# A helical minibinder against dTDP-4-dehydrorhamnose 3,5-epimerase

The target is dTDP-4-dehydrorhamnose 3,5-epimerase from a Calditrichota bacterium, possibly one domain of the full protein.

Target sequence: MIEGLSAELLTPQCNAQGRWLKLWPEVASGADNGFSLSIAYPGAVSAWLSPQTPCRLICLQGMIQLAVFDSRRKAASFATLEEYFIGEHHLLGLTLPAGLHFGWKVLSAGEAWLLSDAAPLLETPPDLPADTDLIPYQW

The starting binder, 69 residues long: MSLRERLTAALEREYYPKVDRAWLEDLKNRGIHDLDSPEAKELYRQLRKFARHEIEKEVEELEAEAAAQ

Predicted complex (target, then binder):
Amino acid sequence: MIEGLSAELLTPQCNAQGRWLKLWPEVASGADNGFSLSIAYPGAVSAWLSPQTPCRLICLQGMIQLAVFDSRRKAASFATLEEYFIGEHHLLGLTLPAGLHFGWKVLSAGEAWLLSDAAPLLETPPDLPADTDLIPYQW
Amino acid sequence: MSLRERLTAALEREYYPKVDRAWLEDLKNRGIHDLDSPEAKELYRQLRKFARHEIEKEVEELEAEAAAQ
Repeated sequence: MIEGLSAELLTPQCNAQGRWLKLWPEVASGADNGFSLSIAYPGAVSAWLSPQTPCRLICLQGMIQLAVFDSRRKAASFATLEEYFIGEHHLLGLTLPAGLHFGWKVLSAGEAWLLSDAAPLLETPPDLPADTDLIPYQW
Repeated sequence: MSLRERLTAALEREYYPKVDRAWLEDLKNRGIHDLDSPEAKELYRQLRKFARHEIEKEVEELEAEAAAQ
């Protein structure tokens, strides 16, 4: 074996919305724990997540409709809703502060690949159901 | 007025102006120009419902803090 070389087979976990991997959690630094990849199935809706830590998000393949609702009680932008259409043809890096509610729908015919600097987004349980009447948004 | 009522009134004064601003911004983004349309009124109702939900939770938290003092 080459000195310093290591190899590990990665096995994704899955649910009805897709599958996910944690990427090199042992080399995380600072406040993060490495990166994760969530591979969302076409047409899947995943909403509404409300992590208590900031996360960064990029859609590397496919295309998603991302909705973000500012549920932070003390924010000047409280109750504001924004939409982003992002993917391989619009590589927008988003930084999402803690306490927002957000979700996405896969618009591409293929799977969408979501890279984040937090726990896998598909593993994160939603805080509110996608069809909640508390957030004025139709998927 | 009870403590609950005073706290609720204070939080309403803080939250509802933000709701009004968010409502107008959302209407603009959706292309809704008539503020009296059924679509605009329903959107306002939903945003106020969300704010009331958050106000009620915050009142409960503040009452619990006061009781623990």

The site includes the target's strand residues Phe69 and Ala79 to Glu82. Beside them, one loop carries Ser71, Arg73, Lys74 and Phe78, and another carries Asp133, Leu134 and Pro136. The binder meets this surface with two helices. All structures and binding changes here come from computation, not experiment. Each step mutates the running best and is compared with it.

## The basic loop and the neighboring strand

The first step, Ala51Ser/Glu58Gln, is predicted to diminish binding sharply. In the starting binder's second helix, Ala51 rests on the target's Phe78, while Glu58 lies along Arg73 and pairs with Lys74. The variant has no reliable docking arrangement. Either a hydroxyl beside the ring or the lost charge could be responsible.

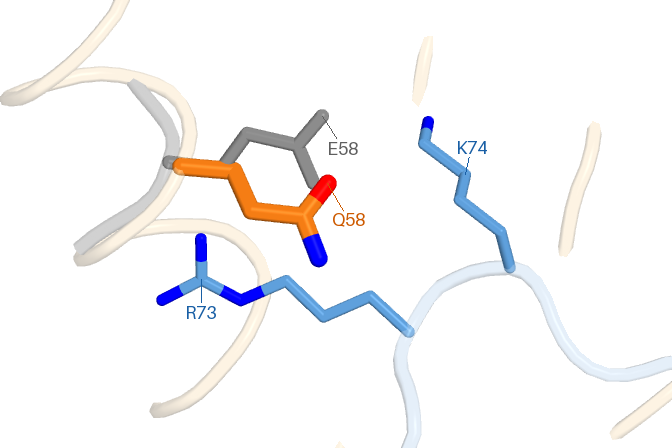
Glu58Gln, laid onto the earlier pose near Arg73 and Lys74, with the old side chain gray, the new one orange and target residues blue. Dashes in these pictures mark polar contacts in a single prediction; the discussion ignores those that don't recur across predictions.

Arg21Asn/Asp26Asn is expected to enhance affinity greatly, and becomes the running best. In the first helix, position 21 gives up its hydrogen bond to the backbone of the target's Ala76. Asp26 only grazed Leu81, but Asn26 hydrogen-bonds to the backbone of Ala79 and Leu81, and the binder's Asn29 also reaches the Leu81 backbone. An amide can donate as well as accept hydrogen bonds, which plausibly suits exposed strand backbone, though neither mutation is tested alone.

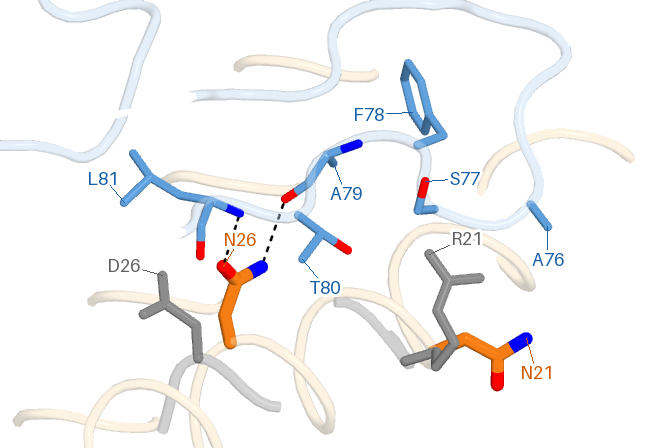
Asp26Asn and Arg21Asn beside the target's Ala76 to Leu81.

## Around the target's aromatic rings

For Leu47Asn/Phe50Leu, the predicted effect is strongly negative. The binder's Phe50 spans the target's Phe69, Ser71, Phe78, Ala79 and Leu134, whereas leucine keeps only Phe69 and Phe78. Position 47, already in slight contact, becomes polar and just brushes Pro136.

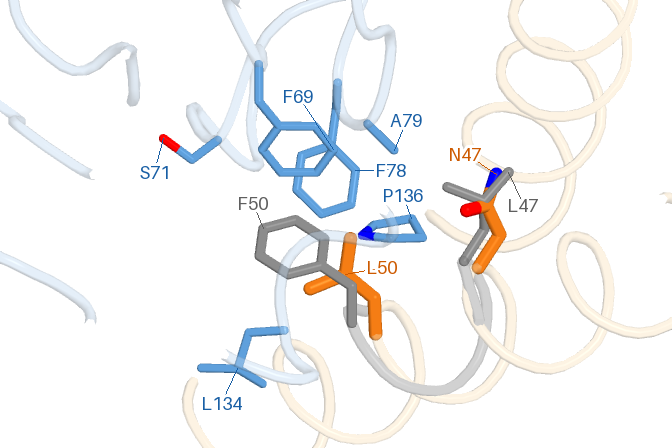
Phe50Leu and Leu47Asn among the target's Phe69, Phe78, Leu134 and Pro136.

Phe50Leu alone also scores far below the running best, so it needs no help from position 47 to do the damage. Leucine reaches the target's Phe69, Phe78 and Ala79 but misses Ser71 and Leu134. Being hydrophobic is apparently not enough: the broad, flat ring seems necessary to bridge the two loops.

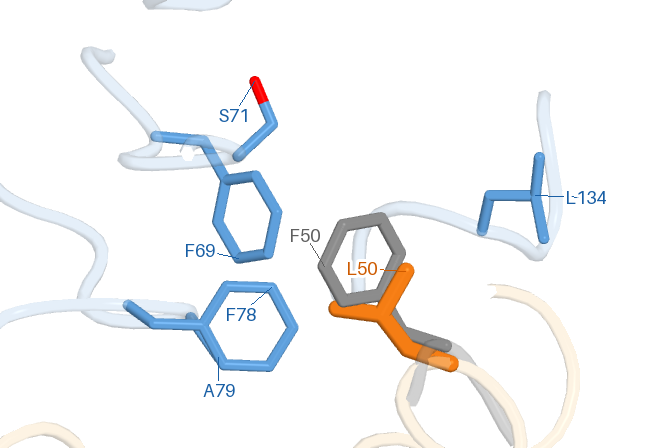
Phe50Leu with the target's Phe69, Ser71, Phe78, Ala79 and Leu134.

Ala51Trp/His53Ser is computed to be highly unfavorable. Ala51 sat lightly against the target's Phe78 and His53 against Leu134, and the variant cannot be placed with confidence. Crowding at one position and lost coverage at the other are both possible causes.

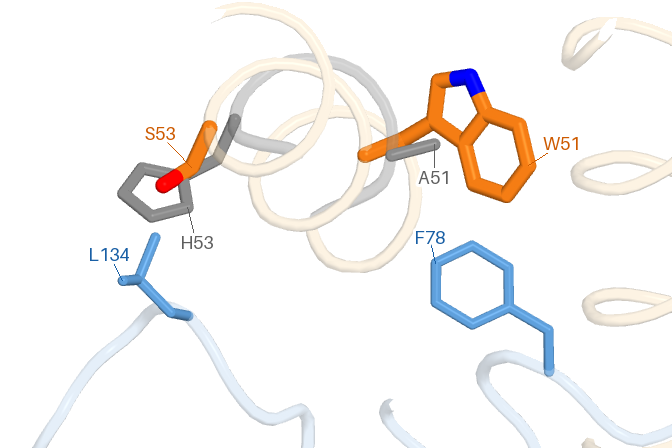
Ala51Trp and His53Ser near the target's Phe78 and Leu134.

Lys18Val/Leu47Phe is expected to reduce affinity severely. The binder's Lys18 lay against the target's Phe78 and hydrogen-bonded to the Arg73 backbone, while Leu47 skimmed Ala79 and Pro136. Valine is short and a poor helix former, and phenylalanine adds bulk, but with no trustworthy complex these remain guesses.

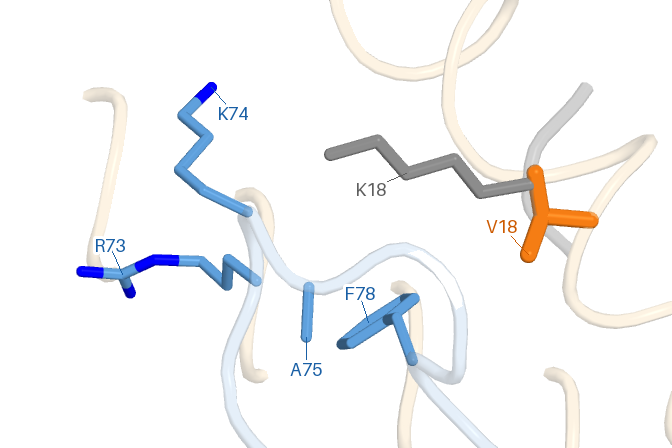
Lys18Val beside the target's Arg73, Lys74, Ala75 and Phe78.

Lys18Gln/Ala51Trp is predicted to diminish binding heavily. Gln18 loses the backbone bond and scarcely meets the target's Phe78. Trp51 does settle against Phe78 and Ala79, but the binder's Tyr15 comes off Arg73 and Phe78, and its Ala22 comes off Ala79. The indole may be wedging the first helix away, although the glutamine could share the blame.

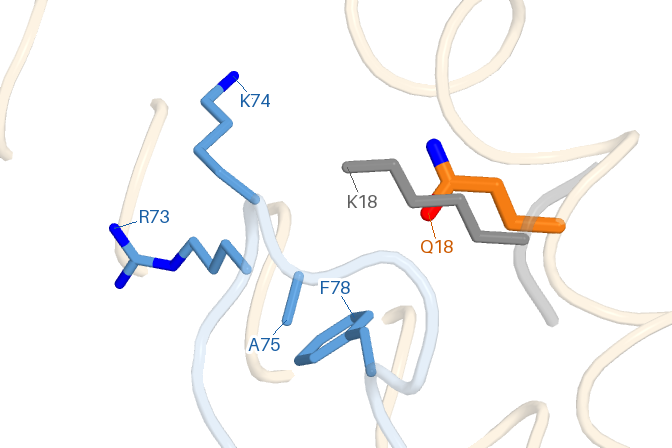
Lys18Gln beside the target's Arg73, Lys74, Ala75 and Phe78.

Lys18Leu is predicted to boost binding and is carried forward. Leucine gives up the hydrogen bond to the target's Arg73 but nestles against Lys74 and Phe78, and the binder's Tyr15 now reaches Lys74 too. The likely benefit is nonpolar contact with the ring and the lysine's hydrocarbon stem, with less positive charge beside a basic loop. Valine and glutamine also removed that charge, but they differ in reach or polarity and each came with a second mutation.

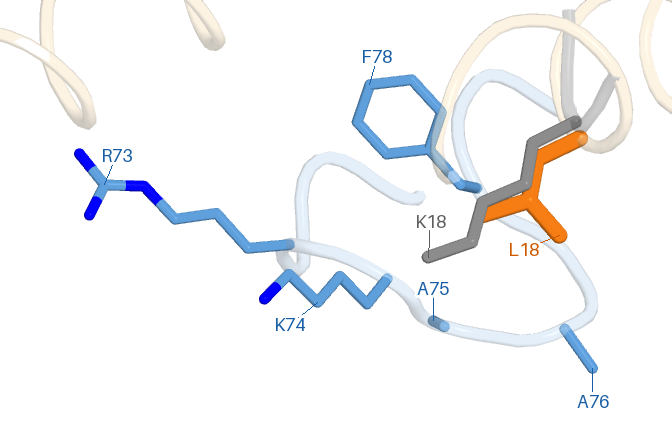
Lys18Leu against the target's Arg73 to Ala76 and Phe78.

## Leu134 and the Arg73 flank

His53Leu scores below the running best. Histidine lay against the target's Leu134, and leucine makes only glancing contact, a loss that closer contact between the binder's Leu47 and Pro136 does not offset. A flat ring may simply fit here better than a branched chain.

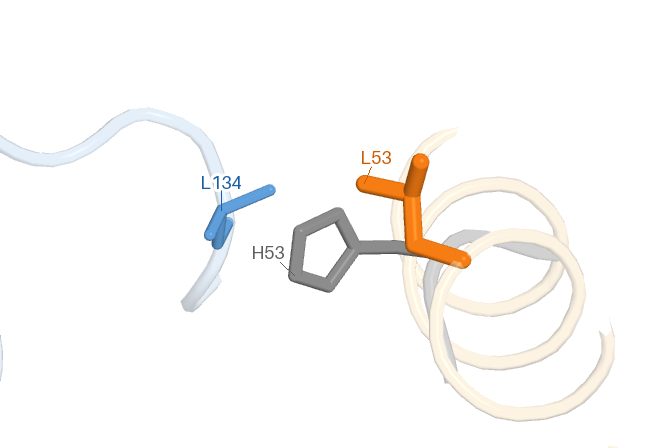
His53Leu next to the target's Leu134.

The predicted effect of Tyr15His is negative. Tyrosine covered the target's Arg73, Lys74 and Phe78. Histidine stays on Arg73 and adds a hydrogen bond to its backbone, but leaves the other two, and the binder's Leu18 slips off Lys74. As at position 18, broad packing seems worth more than a bond to this backbone.

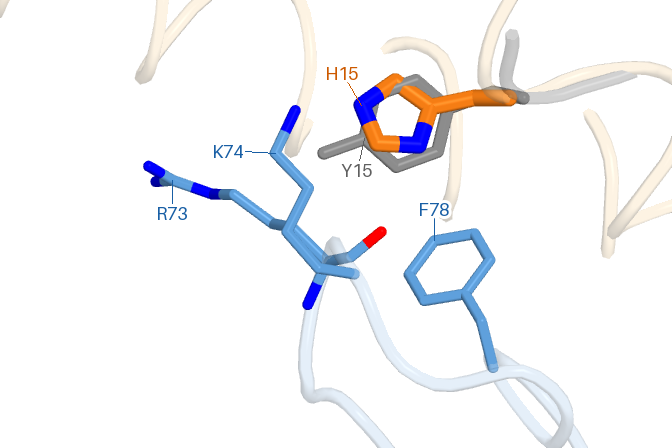
Tyr15His with the target's Arg73, Lys74 and Phe78.

Leu24Arg/Lys57Glu leaves predicted binding essentially unchanged, and is not kept. Position 24 makes no lasting contact with the target in either form. Lys57 put a like charge near the target's Arg73, so reversing it looks attractive, but Glu57 hardly reaches the arginine and forms no salt bridge.

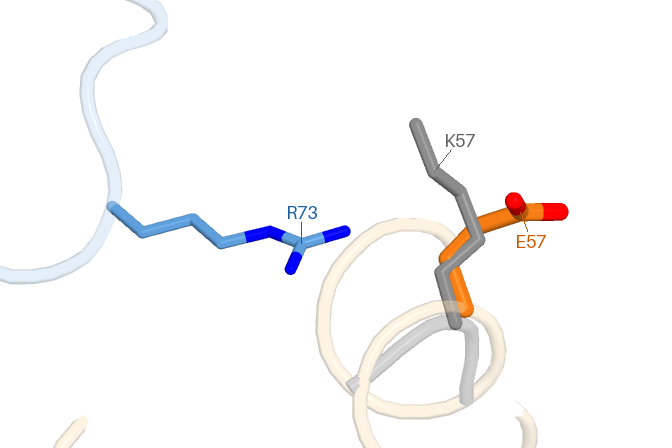
Lys57Glu near the target's Arg73.

Glu54Asp/Glu61Asp is computed to be very unfavorable. Both glutamates formed salt bridges with the target's Arg73, and Glu54 also leaned on Phe78. The variant keeps its charges yet finds no dependable binding position. Aspartate's shorter reach, or its weaker preference for helices, may explain why.

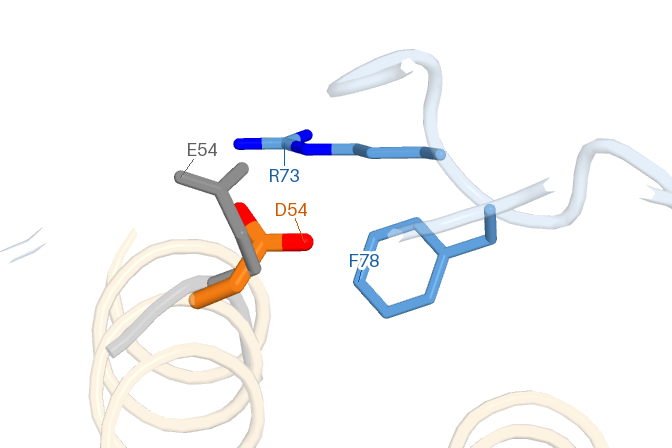
Glu54Asp, laid onto the earlier pose, with the target's Arg73 and Phe78.

## Between the two loops

Tyr15Met/Phe50Trp is expected to reduce affinity substantially. Trp50 keeps the phenylalanine's partners and extends to the target's His101, Leu128 and Ile135. Met15 retains Arg73 and Phe78 but not Lys74. Meanwhile the binder's Glu14 loses its salt bridge to Lys74, and Leu18 leaves Lys74 and Phe78. Whichever mutation is responsible, wider contact at position 50 does not appear to repay a loosened first helix.

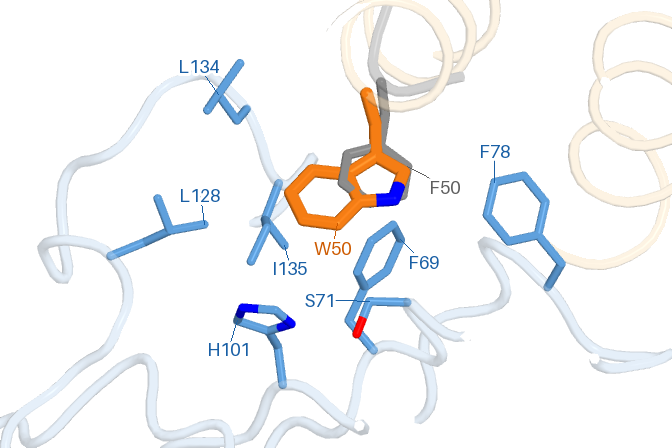
Phe50Trp with the target's Phe69, Phe78, His101, Leu128, Leu134 and Ile135.

Gln46Glu/Leu47Arg falls far below the running best in predicted affinity. Both new side chains lie against the target's Pro136, which looks harmless locally. However, the binder's Asn26 and Asn29 lose their hydrogen bonds to the strand backbone at Ala79 and Leu81. That probably accounts for the drop, and fits the gain seen when those bonds first appeared.

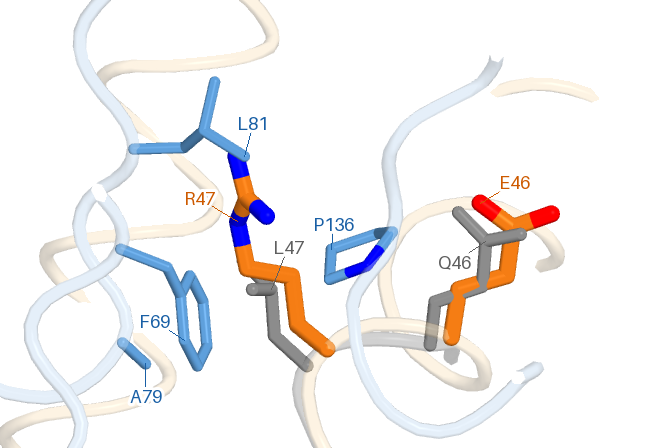
Leu47Arg and Gln46Glu near the target's Phe69, Ala79, Leu81 and Pro136.

With Arg30Gln/Glu54Lys, the predicted effect is large and negative. Gln30 loses the arginine's hydrogen bond to the backbone of the target's Pro136. Lys54 trades the Arg73 salt bridge and Phe78 contact for a bond to the Ser71 backbone. The whole binder shifts, with its Glu14, Tyr15 and Leu18 leaving Lys74 and Glu14 pairing with Arg73 instead. Repulsion between Lys54 and Arg73 is a reasonable suspect, though the mutations are not separated.

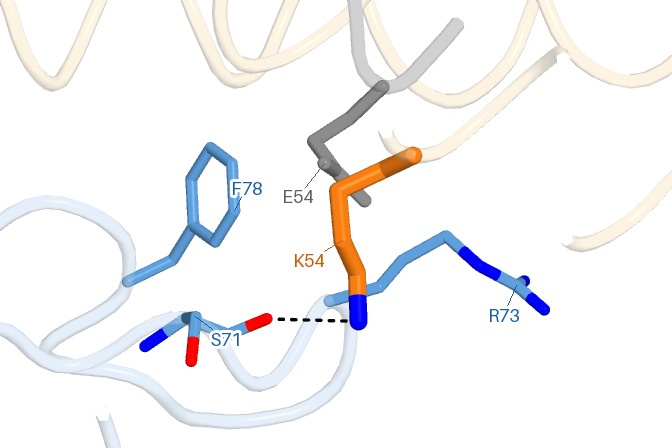
Glu54Lys with the target's Ser71, Arg73 and Phe78.

## The rims at Asp133 and Lys74

Lys49Tyr/Glu56Ala is expected to enhance affinity, and becomes the running best. Lys49 formed a salt bridge with the target's Asp133. Tyrosine hydrogen-bonds to that residue while laying its ring on Asp133 and Leu134, and the binder's Leu47 closes on Pro136. Position 56 stays clear of the target, so the tyrosine is the likelier cause, but alanine could help by stabilizing the helix.

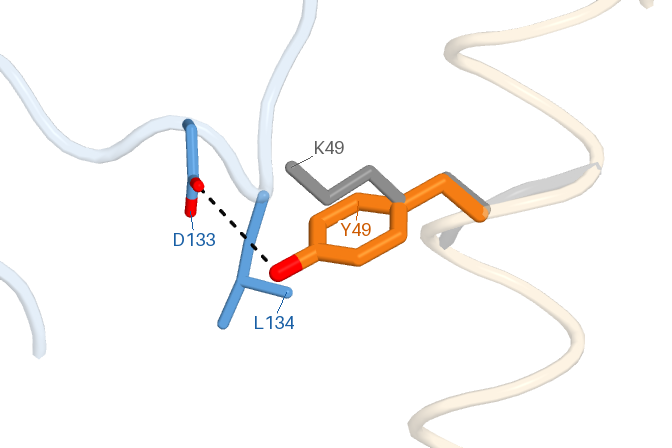
Lys49Tyr against the target's Asp133 and Leu134.

Leu11His/Glu14Arg is computed to be unfavorable. His11 loses the leucine's faint contact with the target's Lys74, and Arg14 puts a positive charge where glutamate made a salt bridge. The binder's Tyr15 and Glu58 also let go of Lys74, consistent with repulsion unsettling this end of the interface.

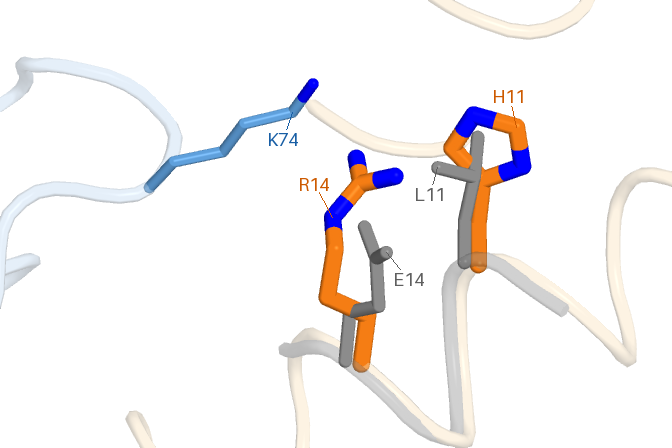
Glu14Arg and Leu11His near the target's Lys74.

## What this target wants

The overall best design carries Lys18Leu/Arg21Asn/Asp26Asn/Lys49Tyr/Glu56Ala. Its modelled interface is confident, and its predicted binding is far above that of the start.

Final sequence: MSLRERLTAALEREYYPLVDNAWLENLKNRGIHDLDSPEAKELYRQLRYFARHEIAKEVEELEAEAAAQ

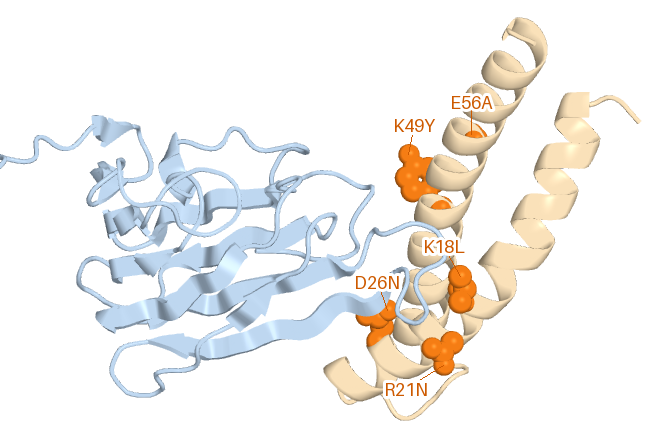
The final complex, with the target pale blue, the binder pale orange and side chains that differ from the start as orange spheres.

The predictions favor a nonpolar center, with the binder's Phe50 spanning the target's Phe69, Phe78 and Leu134, and Tyr15 and Leu18 covering Phe78 and the stem of Lys74. Near the target's Leu134 they favor rings: histidine at binder position 53 and probably tyrosine at 49.

Around this center, the favored design places Asn26 and Asn29 on the target's strand backbone and Arg30 on the backbone of Pro136. Its glutamates at 14, 54, 58 and 61 face the target's Arg73 and Lys74.

The clearest things to avoid are leucine at binder position 50 or 53 and histidine at 15. Paired mutations argue, less firmly, against shortening, neutralizing or reversing the glutamates, replacing Ala51 or Leu47, and accepting new contacts that pull the first helix off the basic loop or the strand.